A nanobody against a hypervirulence-associated TUDOR domain protein

The target is a hypervirulence-associated TUDOR domain-containing protein from Gammaproteobacteria, possibly one domain of it: MEFKKGDVVTWKSQAAGSWKTKTGTVISVLSAKGKPDRYVVEVPPPSGSKAKPKKYFPRTSALKKVEQDA

The starting binder is a nanobody: EVQLVESGGGVVQPGGSLRLSCAASGFESSEYVLYWYRQAAGIERELIASITTVLYGSYVKSVKGRFTISRDNSENTMYLQMNSLRAEDTGLYYCATLASKHDTTLNVSHWGQGTLVTVSS

Here is the predicted structure of the unmutated complex.
């Protein structure tokens, strides 16, 4: 699965003993020889939060592109 | 007690090379993924390369093929070999580590002080 900067992606991550769905924007692509690209994903804070956006480096196999359905 | 100290920055002409070092102390860096970031004036620090515990390097497109990340676990030191340098590579270069090798959050727990690389004609 290939993604590019600006793509919106989603994945499940484990926090506090439970799985959570995270959604964010690809802000960086890292390449390695002989391996799939990896992606830095930025997740904005909840609406009204004072926190800064968080950056993640999830496994590429866990990522799905968010598609706009009609 | 955890410390990261970058060195090897300097002034170089376009097309030149530099080798940066990141000396780690206060922890066994061999158990962690290690990172190089850079910061150009007016821009946030950006991740440019990472190296896994099995010495596997990954790079952003702007440096792939020109930069090589490596580590010497017996010296607790990481390196960045920078070849074919360009004016846009000018900036402060930081090495970084996270709090845990299993953390997928890019929440840097420790930064070095930075080493300045200036590429000017």
């Amino acid at each position: 699965m290939e993604f590019k900067k600006g793509d919106v992606v989603t994945w499940k991550s484990q926090a506090a003993g439970s799985w959570k769905t995270k959604t964010g924007t690809v802000i960086s692509v890292l390449s390695a020889k002989g391996k799939p690209d990896r992606y830095v994903v930025e997740v904005p804070p909840p609406s009204g939060s004072k926190a800064k956006p968080k950056k993640y480096f999830p496994r590429t196999s866990a990522l799905k592109k968010v598609e706009q359905d009609a | 007690e955890v410390q990261l100290v970058e060195s090897g920055g300097g002034v170089v002409q376009p097309g030149g090379s530099l080798r940066l070092s990141c000396a780690a102390s206060g922890f066994e860096s061999s158990e962690y993924v290690l990172y190089w970031y850079r910061q150009a004036a007016g821009i946030e620090r950006e991740l440019i390369a990472s190296i896994t515990t099995v010495l596997y390097g990954s790079y952003v497109k702007s440096v792939k093929g020109r930069f090589t990340i490596s580590r010497d676990n017996s010296e607790n030191t990481m390196y960045l070999q920078m070849n074919s340098l360009r004016a846009e590579d000018t900036g402060l270069y930081y090495c970084a580590t996270l709090a845990s090798k299993h953390d997928t959050t890019l929440n840097v727990s420790h930064w070095g002080q930075g080493t300045l690389v200036t590429v000017s004609s």

All structures and binding outcomes here are computed, not measured. Numbering is sequential along each chain and follows no antibody scheme.

The site centres on two target segments, Ser28 to Ala32 and Lys55 to Arg59, along with Lys35 to Arg38, Val40 and Glu42. In the binder's CDR2, Tyr59 forms a backbone hydrogen bond with target Ser31, and in CDR3, Thr104 and Leu106 do likewise with target Phe57 and Lys55. From the framework, Leu47 rests on target Leu30 and Glu44 forms a salt bridge with target Lys55. Each trial mutates the best binder so far, called the reference.

Trial 1 is Leu106Ile. Next to the reference, this variant is predicted to bind worse. Leucine lies against target Val40, Lys55, Tyr56 and Phe57, while the isoleucine variant cannot be placed reliably. Branching beside the backbone may spoil the fit.

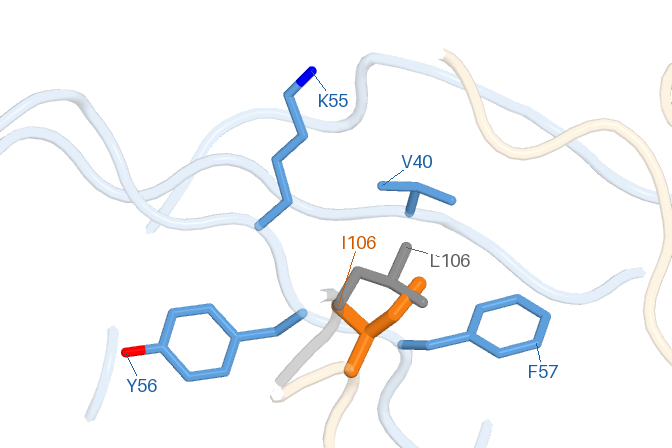
Leu106Ile, with the old side chain gray, the new one orange, and target Val40, Lys55, Tyr56 and Phe57 blue. In every panel, a dashed line is a polar contact in that particular model; the text follows the consensus of the predictions, so the two can differ.

In trial 2, Thr104Met/Thr105Leu is computed to be binding-neutral. Methionine keeps the backbone bond to target Phe57 and also leans on that residue, while leucine reaches target Lys54 as well as Tyr56. The added contact brings no evident benefit.

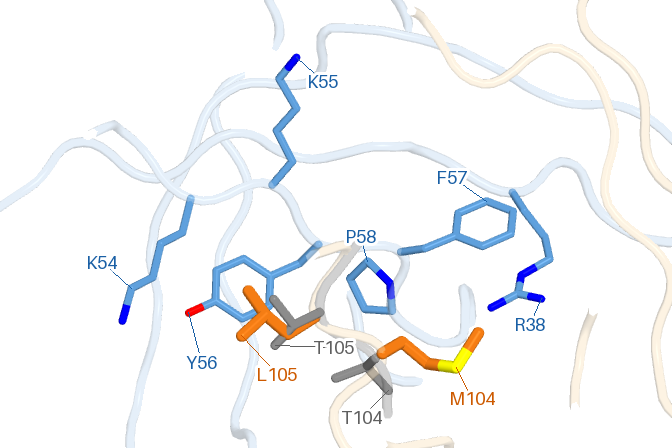
Thr104Met/Thr105Leu beside target Lys54, Tyr56 and Phe57.

In trial 3, predicted binding after Tyr56Asp/Thr104Glu is on par with the reference. Aspartate replaces packing against target Lys35 with a salt bridge. Glutamate keeps the backbone bond and adds hydrogen bonds to target Trp11 and Ser13. The cost of stripping water from charged groups may offset these gains.

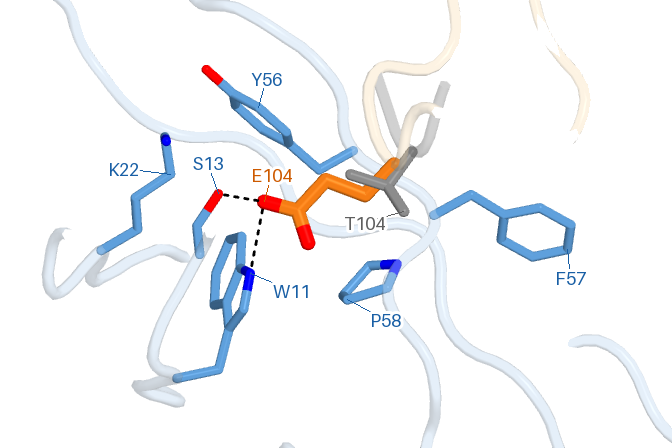
Thr104Glu with target Trp11, Ser13, Tyr56 and Phe57.

The Leu106Phe variant of trial 4 is expected to bind worse than the reference. No dependable pose emerges, which suggests that hydrophobicity alone cannot replace leucine's fit against target Val40 and Phe57.

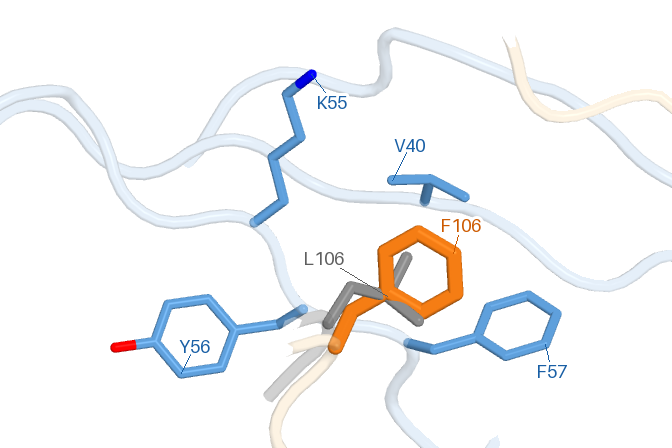
Leu106Phe among target Val40, Lys55, Tyr56 and Phe57.

In trial 5, Tyr59Ile favors predicted binding and enters the reference. The backbone bond to target Ser31 persists, and the gains appear nearby: binder Lys61 now lies against target Val29, pairs with its backbone and forms a salt bridge with target Asp37. Isoleucine prefers extended conformations, so it may help align this segment with the target strand.

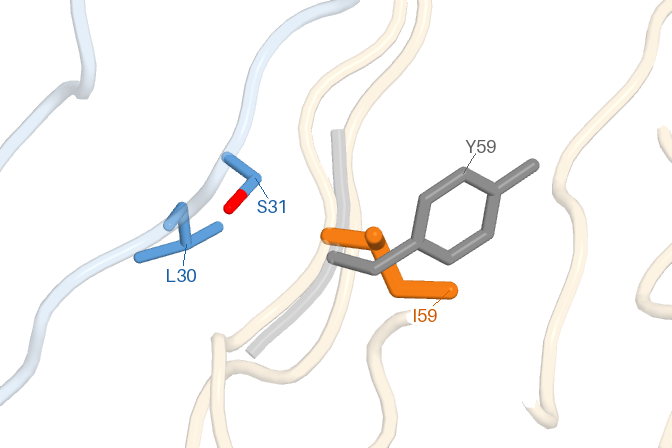
Tyr59Ile next to target Leu30 and Ser31.

In trial 6, modelled binding after Gly57Tyr is far worse than that of the reference. Glycine only grazes target Ser31, Ala32 and Lys33, and the variant has no reliable pose. There may be too little room for a large ring.

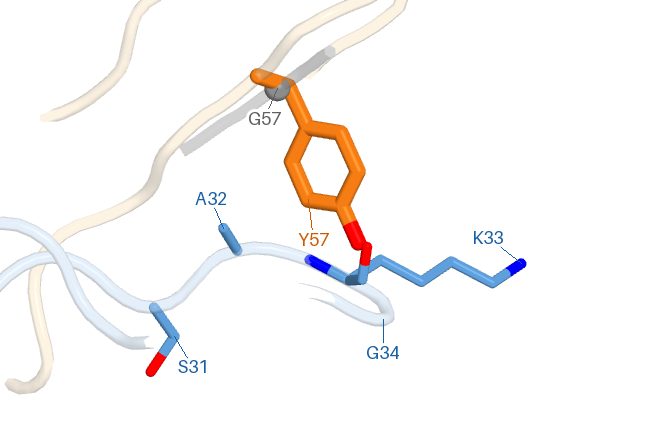
Gly57Tyr laid onto the earlier design's pose, near target Ser31, Ala32, Lys33 and Gly34.

Trial 7 makes Leu106Tyr, predicted to bind far worse than the reference. The variant cannot be placed with confidence. Tyrosine brings both a ring and a polar hydroxyl, probably a poor match for the largely nonpolar patch that leucine covers.

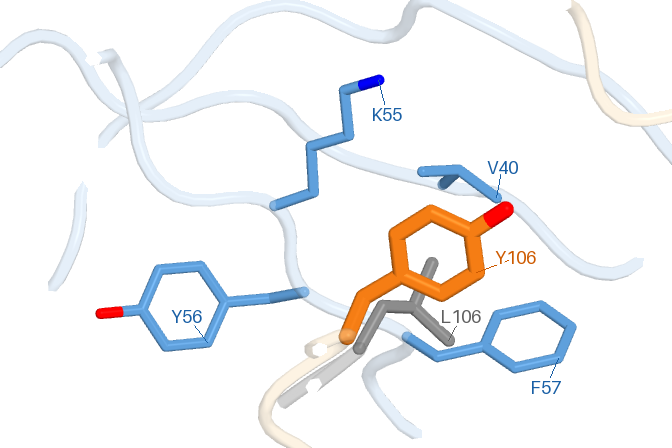
Leu106Tyr with target Val40, Lys55, Tyr56 and Phe57.

In trial 8, Ser58Tyr favors computed binding and joins Tyr59Ile in the reference. Serine touches only target Leu30, whereas tyrosine spreads across Leu30, Ser31, Ala32 and Arg38. Binder Lys61 also takes over from Lys64 against target Ser31. Aromatic rings lie well against both aliphatic groups and arginine, which plausibly explains the gain.

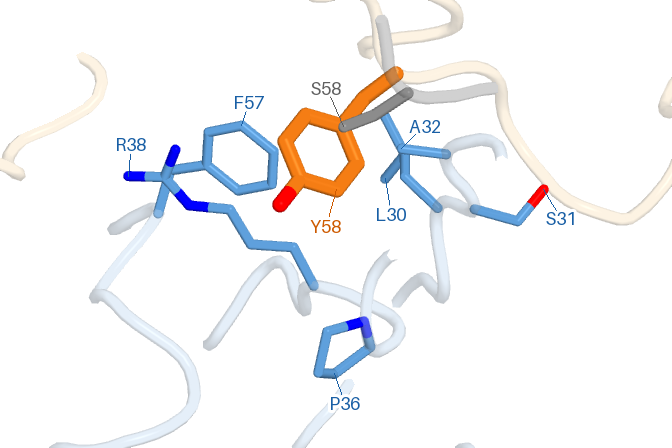
Ser58Tyr beside target Leu30, Ser31, Ala32 and Arg38.

In trial 9, predicted binding after Gly57Tyr/Thr105Phe is far worse than that of the reference. Threonine lies against target Tyr56, but no trustworthy pose shows what phenylalanine does. Gly57Tyr is very damaging alone, so Thr105Phe cannot be judged.

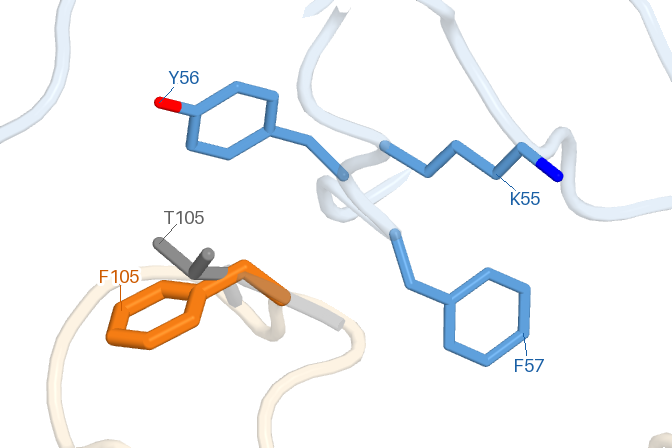
Thr105Phe near target Lys55, Tyr56 and Phe57.

The Asp103Glu variant of trial 10 is expected to bind about as well as the reference. Neither acid holds a lasting contact with the target. Binder Glu44 comes near the like-charged target Glu42, at no apparent cost.

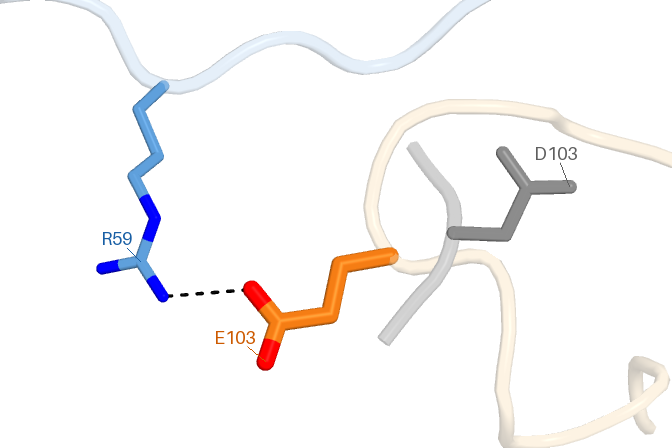
Asp103Glu with target Arg59.

Trial 11 applies Leu106Phe to the current reference, where it again disfavors predicted binding. This time a pose is available. The ring touches target Lys55, Tyr56 and Phe57 but loses Val40, and the backbone bonds from binder positions 104 and 106 both disappear. The larger side chain seems to pry CDR3 off the target strand.

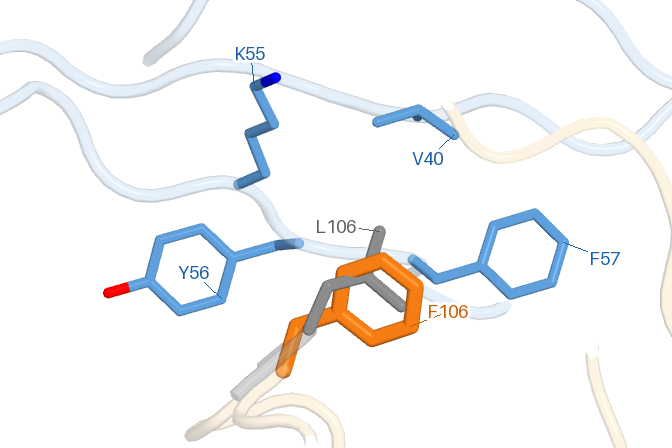
Leu106Phe beside target Val40, Lys55, Tyr56 and Phe57.

In trial 12, computed binding after Thr104Trp is on par with the reference. Contact with target Pro58 goes, as does that of binder Leu47 with target Phe57. The backbone bond to Phe57 survives, as with methionine and glutamate, so position 104 probably contributes mainly through its backbone.

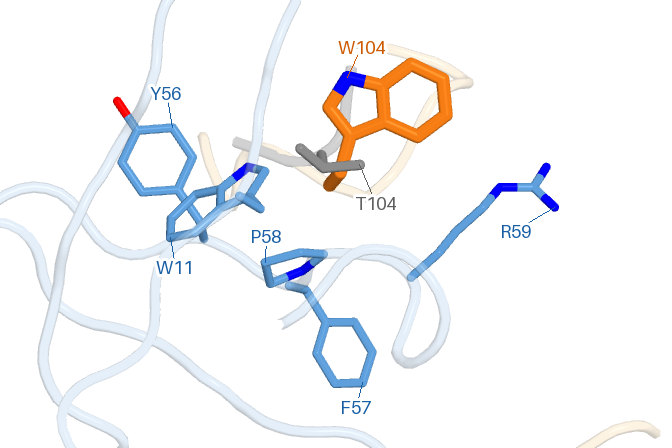
Thr104Trp with target Trp11, Phe57 and Pro58.

Trial 13 makes Tyr58Arg/Ile59Gln, predicted to bind worse than the reference. Arginine keeps tyrosine's partners and hydrogen bonds to the backbone of target Pro36, but brings a positive charge near target Arg38. Glutamine retains the backbone bond to target Ser31. Repulsion, the loss of isoleucine or both could be responsible.

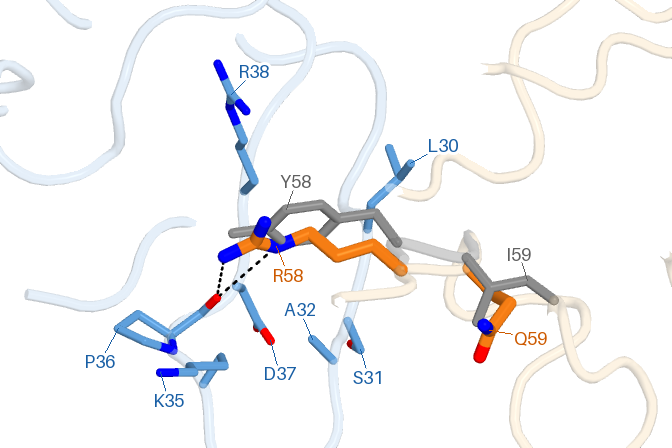
Tyr58Arg/Ile59Gln near target Ser31, Pro36 and Arg38.

In trial 14, Thr105Ser is modelled as binding-neutral. Both residues rest on target Tyr56, so threonine's methyl group appears dispensable.

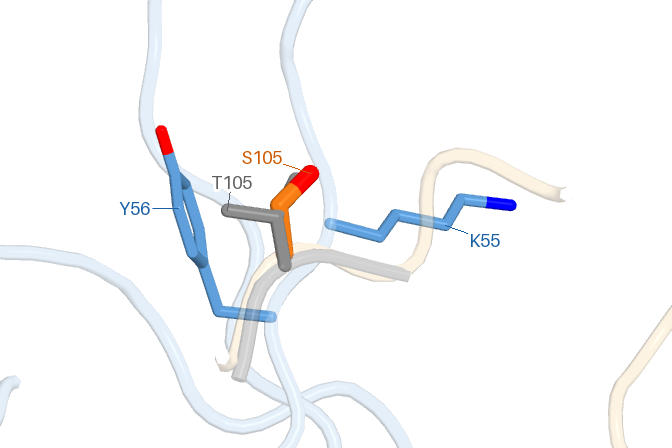
Thr105Ser beside target Lys55 and Tyr56.

In trial 15, expected binding after Gly57Val roughly matches the reference. Valine, like glycine, only brushes target Ser31 and Ala32, though binder Tyr58 loses touch with Ser31. Glycine is thus not essential, and tyrosine's problem here is more likely its size.

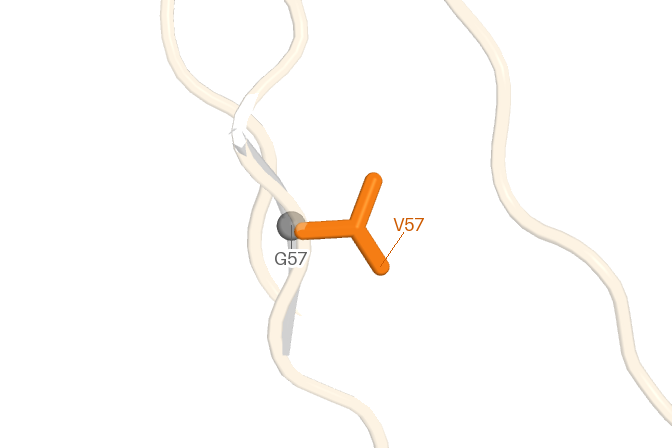
Gly57Val, with no target residue close enough to be drawn.

The Tyr58Ile/Leu106Gly variant of trial 16 is predicted to bind far worse than the reference, and has no reliable pose. It removes both the ring lying against target Arg38 and the side chain covering target Val40. Their shares of the loss cannot be separated.

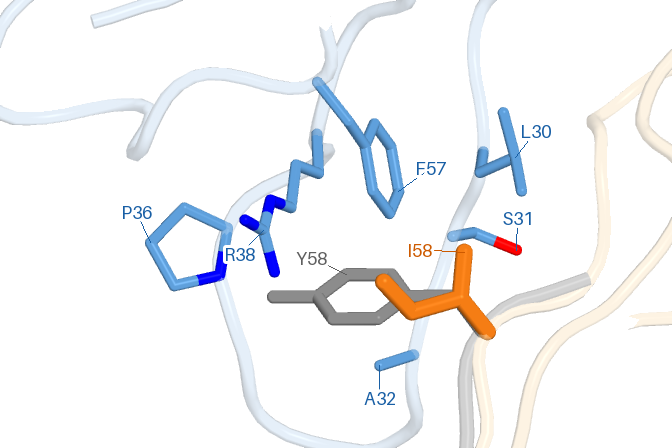
Tyr58Ile laid onto the earlier design's pose, with target Leu30, Ala32, Arg38 and Phe57.

In trial 17, Tyr56Leu/Val108Leu favors predicted binding and is carried forward. Leu56 keeps contact with target Lys35 but gives up Ala32, and position 108 has no lasting target contact before or after. Binder Asp103, however, gains a backbone hydrogen bond to target Arg38 and a salt bridge with target Arg59. CDR3 may settle differently, but neither mutation can be credited alone.

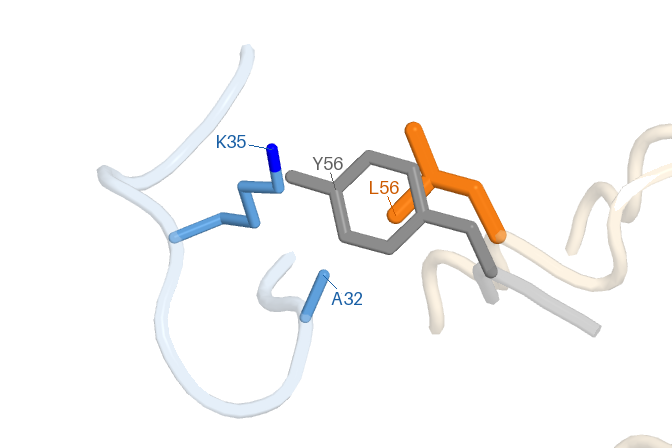
Tyr56Leu next to target Ala32 and Lys35.

In trial 18, computed binding after Tyr58Ile alone is worse than that of the reference. Isoleucine keeps target Leu30, Ser31, Ala32 and Phe57 but no longer reaches Arg38. Serine also lacks that contact, which supports the idea that the ring helps by lying against the arginine.

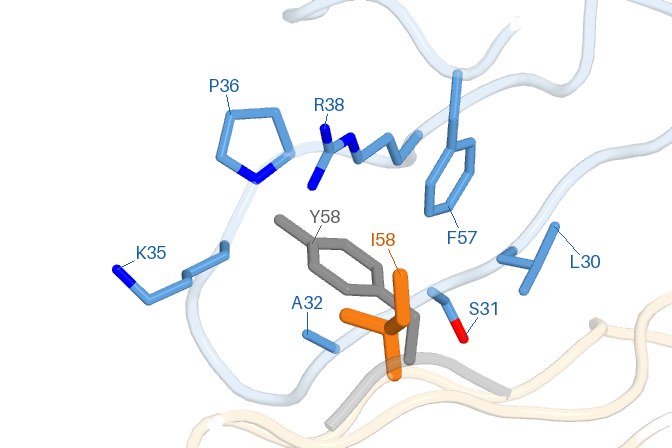
Tyr58Ile with target Leu30, Ser31, Ala32, Arg38 and Phe57.

The best design overall carries Tyr56Leu/Ser58Tyr/Tyr59Ile/Val108Leu. It is predicted to bind far better than the start, with moderate confidence in the modelled interface. Its sequence is: EVQLVESGGGVVQPGGSLRLSCAASGFESSEYVLYWYRQAAGIERELIASITTVLLGYIVKSVKGRFTISRDNSENTMYLQMNSLRAEDTGLYYCATLASKHDTTLNLSHWGQGTLVTVSS

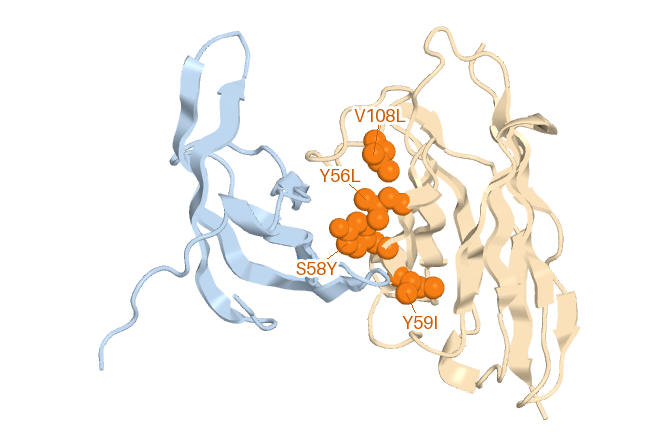
The final complex, with the target pale blue, the binder pale orange and side chains that differ from the start as orange spheres.

Against this target, the predictions favor a binder that pairs its backbone with both segments: binder positions 59 and 61 with target Ser31 and Val29, and positions 104 and 106 with target Phe57 and Lys55. The clearest side-chain preferences are leucine at 106, tyrosine at 58 and isoleucine at 59, while leucines at 56 and 108 are supported only as a pair. Complementary charges surround these contacts, with binder Lys61 facing target Asp37, binder Asp103 facing target Arg38 and Arg59, and binder Glu44 facing target Lys55.

Binder positions 104 and 105 accept varied side chains without predicted gain. The changes to avoid are isoleucine or an aromatic ring at 106, a residue as bulky as tyrosine at 57, and, at 58, a side chain that falls short of target Arg38 or, less certainly, shares its charge.